# Side-chain swaps in a minibinder against a Prolixibacteraceae protein

The target was a sugar-binding domain-containing protein from Prolixibacteraceae.

Target sequence: MLKRTKIWSFALLLFTAIFMNCNVHDNKIISKQLFDLNWKFISEDSTSTSTSAFEIDYDDSNWQNIDLPHKWNNDLESVDSVWYRKHFIVPENWINKHIVLYFEGISEQNEIRINGNPVENSLKANNSFQAPINSYLNGTGANVIAVRIEKSNQQNDLIYAESGIFKHAWLVISNRSNSK

Starting binder: SYDDEYIIVINLYEEALKLLRERGDGDGVEFLEALFEAAEEAADKGDYPRLQNALNDLKKQALYIIRQSA

All structures and outcomes here were computed, and none was measured experimentally.

## Trial 1: p.Tyr64Ala

With p.Tyr64Ala, the complex was predicted to form less readily, so the starting binder remained the working design. Tyr64, on the binder's helix 3, had rested against target Leu34. The variant could not be placed reliably, but alanine probably left that greasy side chain uncovered.

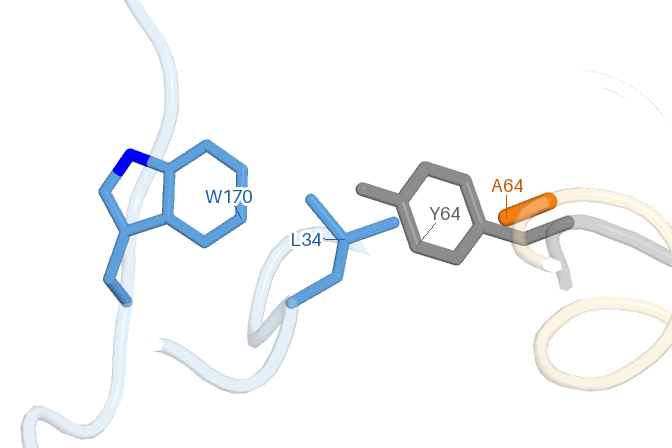
p.Tyr64Ala near target Leu34 and Trp170, with the old side chain gray, the new one orange and target residues blue. These views use one predicted model apiece and draw its polar contacts as dashes; the text goes by what most predictions agree on, which may be fewer bonds.

## Trial 2: p.Asp27Val + p.Gln61Leu

Versus the working design, p.Asp27Val + p.Gln61Leu was predicted to be much the weaker binder and was dropped. Asp27, on helix 2, had hydrogen-bonded to target Ser31 and formed a salt bridge with Lys97, both impossible for valine. Binder Gln61 had only grazed target Leu34 and Leu37. No dependable pose emerged, and neither swap could be blamed alone.

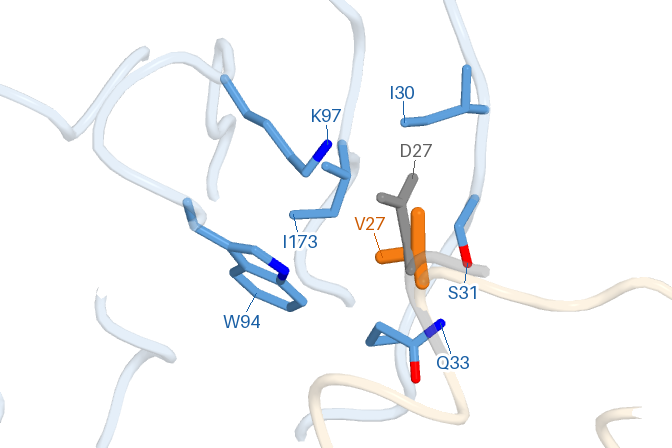
p.Asp27Val near target Ser31, Lys97 and Ile173.

## Trial 3: p.Asn56Leu

Once p.Asn56Leu was introduced, predicted binding became much tighter, and this variant became the working design. On helix 3, a hydrogen bond to target Asn38 gave way to packing against the same residue. The binder shifted: its Asn53 now hydrogen-bonded to Asn38, its Asp57 formed a salt bridge with target Lys86, and its Lys60 leaned on target Asp67. Leucine may have offered a snugger seat while neighbours handled the polar bonding.

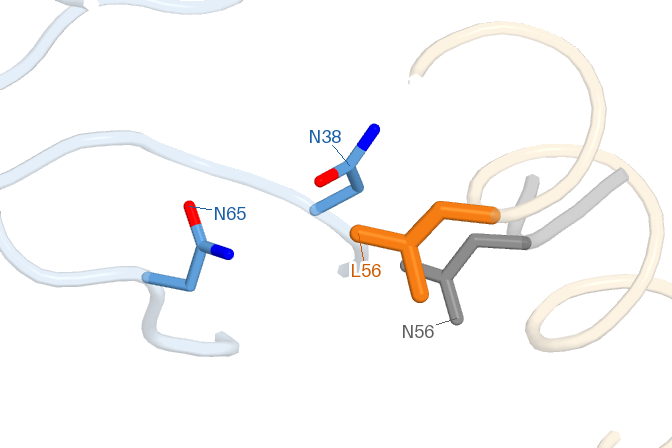
p.Asn56Leu near target Asn38 and Asn65.

## Trial 4: p.Asp57Asn + p.Lys60Arg

The sequence containing p.Asp57Asn + p.Lys60Arg bound far more loosely in the prediction and was discarded. Neutral Asn57 still bonded to target Asn38 but lost the salt bridge with Lys86. Arg60 kept the bridge to target Asp67 yet stopped packing against it and Asn38, and binder Asn53 lost its hydrogen bond. Lost charge, poorer fit or both could have been responsible.

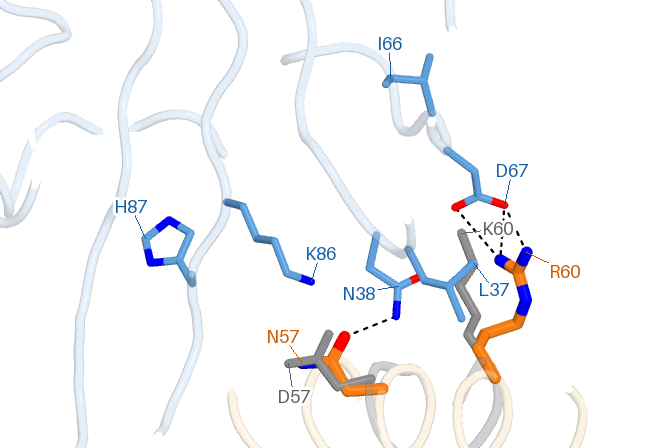
p.Asp57Asn + p.Lys60Arg near target Asn38, Asp67 and Lys86.

## Trial 5: p.Leu56Ile

For p.Leu56Ile, the forecast was binding on par with the working design, which kept leucine. Isoleucine also nestled against target Asn38, suggesting that either branched hydrocarbon suited the spot.

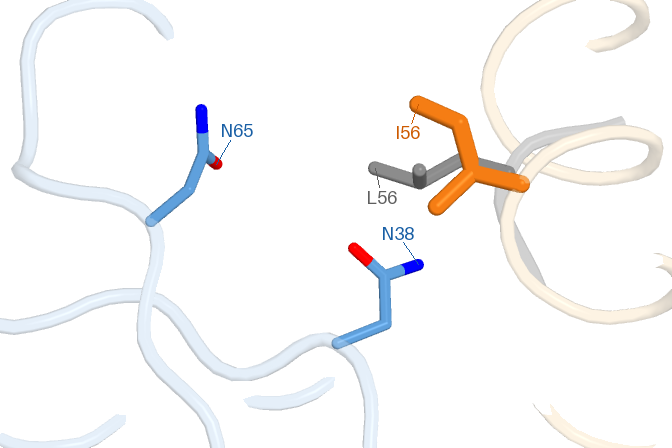
p.Leu56Ile near target Asn38 and Asn65.

## Trial 6: p.Asp25Asn + p.Lys60Glu

After p.Asp25Asn + p.Lys60Glu, the complex was expected to form far less readily, and the pair was set aside. Asp25, in a binder loop, had hydrogen-bonded to target Gln33, while Lys60 had paired with target Asp67. Glutamate facing aspartate would plausibly repel, though the pose was uncertain and the swaps were not tested separately.

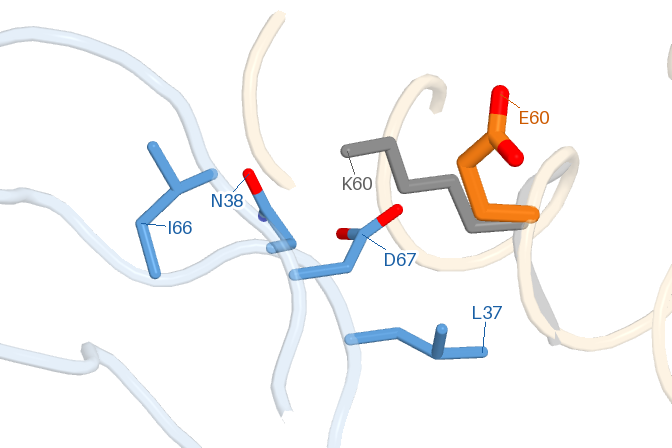
p.Lys60Glu near target Leu37, Asn38 and Asp67, with the variant laid onto the earlier pose.

## Trial 7: p.Ala34Met + p.Leu56His

Against the working design, p.Ala34Met + p.Leu56His was a far weaker predicted binder and went no further. Little Ala34, on helix 2, had sat against target Pro91, and Leu56 against target Asn38. Methionine may have been too bulky, or histidine too polar; there was no trustworthy pose to consult.

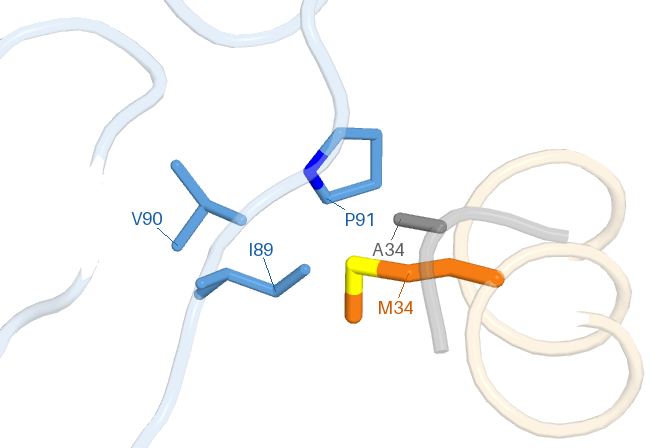
p.Ala34Met near target Ile89, Val90 and Pro91.

## Trial 8: p.Glu30Leu + p.Asn53Thr

With p.Glu30Leu + p.Asn53Thr in place, modelled binding became much weaker, and neither swap was kept. Leu30, on helix 2, still touched target Pro91 and Asn93 but lacked glutamate's hydrogen bonds to Asn93 and Trp94 and its salt bridge with Lys97. Thr53 hardly reached target Asn38. As the binder moved, its Asp27 picked up target Trp94, but its Asp57 parted from Lys86. The polar losses on both helices probably outweighed that gain.

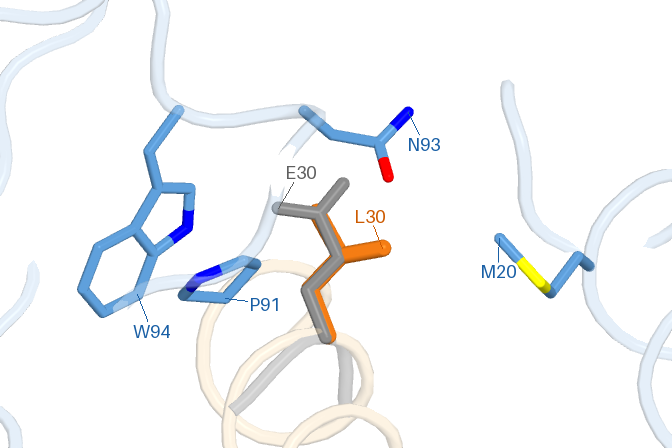
p.Glu30Leu near target Pro91, Asn93 and Trp94, with the old binder laid onto the new pose.

## Trial 9: p.Phe31Leu + p.Tyr64Asp

The sequence carrying p.Phe31Leu + p.Tyr64Asp was computed to bind far more loosely and was abandoned. Phe31, on helix 2, had lain against target Gln33, Pro91, Trp94 and Leu171, and Tyr64 against target Leu34. The variant's placement was unclear, but removing both rings probably stripped cover from these largely nonpolar surfaces.

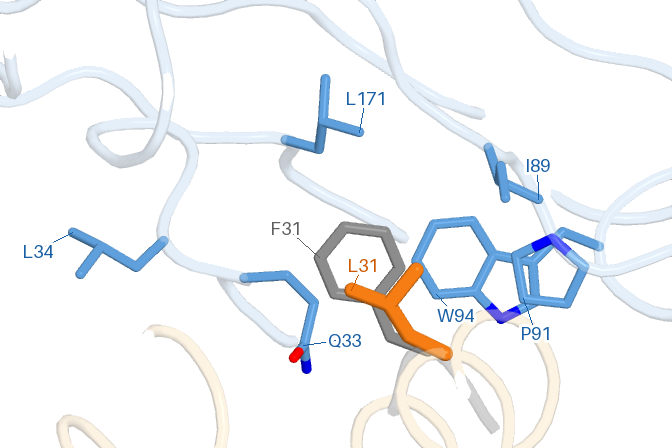
p.Phe31Leu near target Gln33, Pro91, Trp94 and Leu171.

## Trial 10: p.Asp57Glu

Predicted binding for p.Asp57Glu was level with the working design, so aspartate stayed. The longer acid preserved the links to target Asn38 and Lys86. The pose shifted, bringing binder Gln61 onto target Leu37 and the Leu34 backbone while binder Asp25 and Phe31 left target Gln33, an apparently even trade.

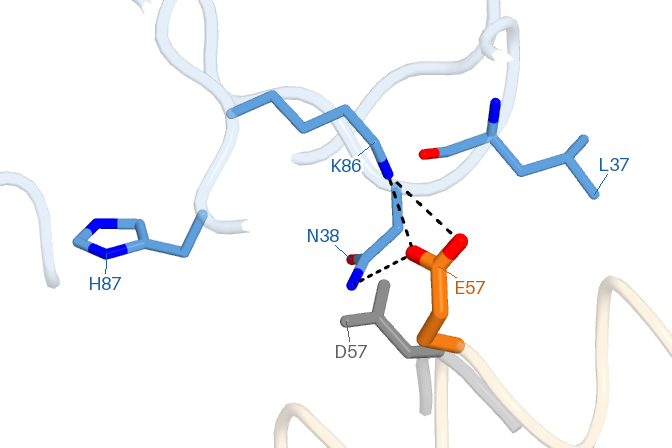
p.Asp57Glu near target Asn38 and Lys86.

## Trial 11: p.Leu56Ser

With p.Leu56Ser, the modelled complex formed far less readily, and leucine was retained. Serine hydrogen-bonded to target Asn38, as did binder Lys60 in the shifted pose. However, binder Asn53 lost its bond to Asn38, and Asp57 its bridge to target Lys86. This echoed the original asparagine, suggesting that nonpolar packing at position 56 helped align its neighbours.

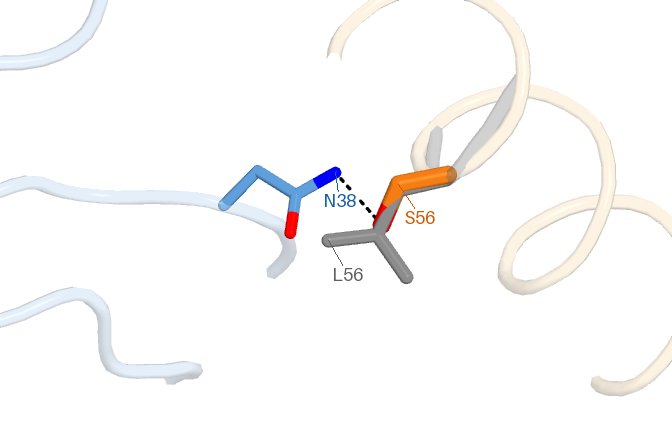
p.Leu56Ser near target Asn38, with the old binder laid onto the new pose.

## Trial 12: p.Asp27Glu + p.Ala54Phe

Versus the working design, p.Asp27Glu + p.Ala54Phe was predicted to be the stronger binder, and both swaps were carried forward. Glu27 kept the salt bridge with target Lys97 and packed against Ser31 and Trp94, giving up the Ser31 hydrogen bond and the Ile173 contact. On helix 3, where Ala54 had no lasting partner, phenylalanine reached target His87, Phe88 and Ile89. The binder resettled, its Asn53 backbone gaining a hydrogen bond to target Asn38 as its Asp57 lost one. The added aromatic packing was a plausible cause, but neither swap was tried alone.

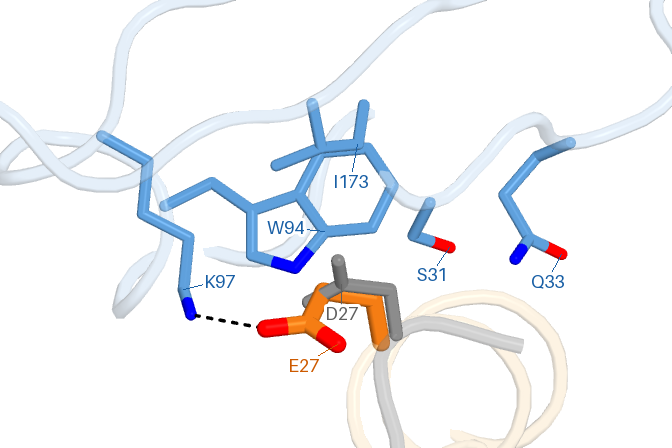
p.Asp27Glu near target Ser31, Trp94 and Lys97.

## Trial 13: p.Ala43Lys + p.Pro49Lys

Once p.Ala43Lys + p.Pro49Lys was introduced, predicted binding was neither tighter nor weaker, and the working design stood. Neither binder position had steadily touched the target. Lys43 still did not, while Lys49 formed a salt bridge with target Asp59, perhaps too exposed to water to matter.

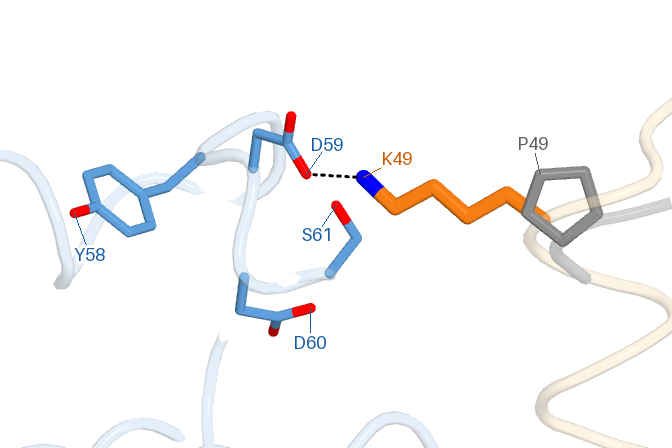
p.Pro49Lys near target Asp59.

## Trial 14: p.Gly28Ser + p.Phe31Tyr

The sequence containing p.Gly28Ser + p.Phe31Tyr bound with about the same computed tightness and was not adopted. Ser28 hydrogen-bonded to target Gln33, which glycine had only brushed, and Tyr31 kept the ring's contacts except target Leu171. Binder Glu27 traded its Lys97 bridge for a hydrogen bond to target Trp94, while binder Glu30 lost its bonds to Asn93 and Trp94. Gains and losses seemed to cancel.

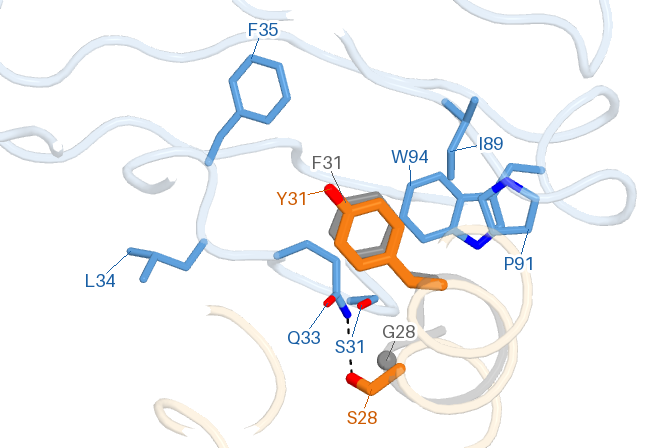
p.Gly28Ser + p.Phe31Tyr near target Gln33, Pro91 and Trp94.

## Trial 15: p.Phe31Tyr

Alone, p.Phe31Tyr was expected to bind on par with the working design, so phenylalanine remained. Tyrosine slipped away from target Gln33 and Leu171 but stayed on Pro91 and Trp94, hinting that these were the ring's main partners.

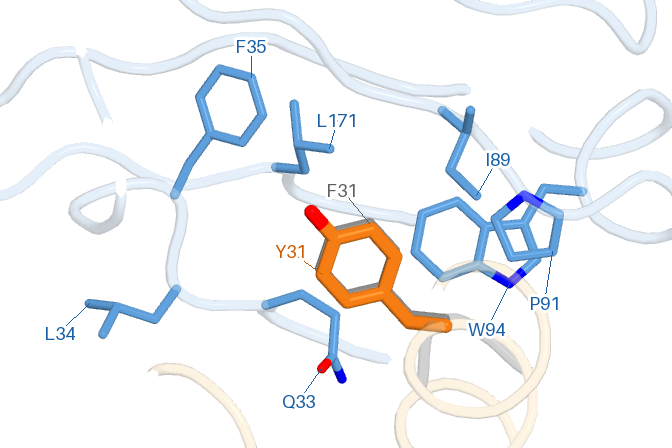
p.Phe31Tyr near target Gln33, Pro91, Trp94 and Leu171.

## What this target wants from a binder

The best design carried p.Asp27Glu + p.Ala54Phe + p.Asn56Leu. It had a confidently modelled interface and was predicted to bind far better than the start.

Final binder: SYDDEYIIVINLYEEALKLLRERGDGEGVEFLEALFEAAEEAADKGDYPRLQNFLLDLKKQALYIIRQSA

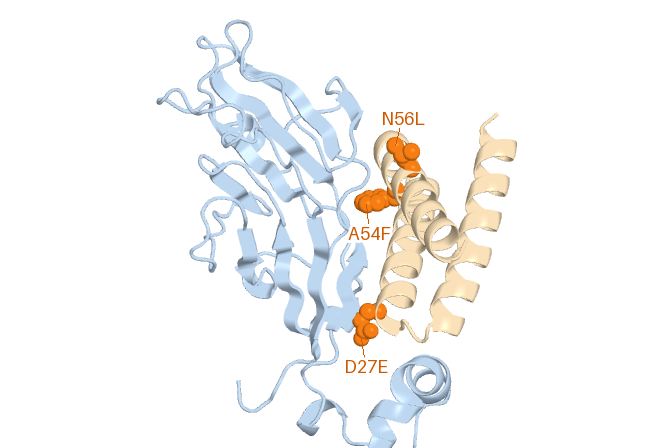
The whole final complex, target pale blue and binder pale orange, with side chains that differ from the start as orange spheres.

On binder helix 3, the predictions most clearly favored leucine or isoleucine at 56 against target Asn38, and tyrosine over alanine at 64 against Leu34. Either acid served at 57, opposite target Lys86. Paired swaps gave less certain support to Asn53 beside target Asn38, Phe54 over His87, Phe88 and Ile89, and Lys60 opposite Asp67.

On helix 2, phenylalanine or tyrosine at 31 suited target Pro91 and Trp94. Again judging from pairs, the predictions favored acids at 27 and 30 near target Trp94 and Lys97, and a small residue at 34 against Pro91.

They argued against small polar side chains at 56, trimming the aromatic rings, and neutralizing or reversing the interface's paired charges. An extra hydrogen bond or salt bridge did not by itself ensure better predicted binding.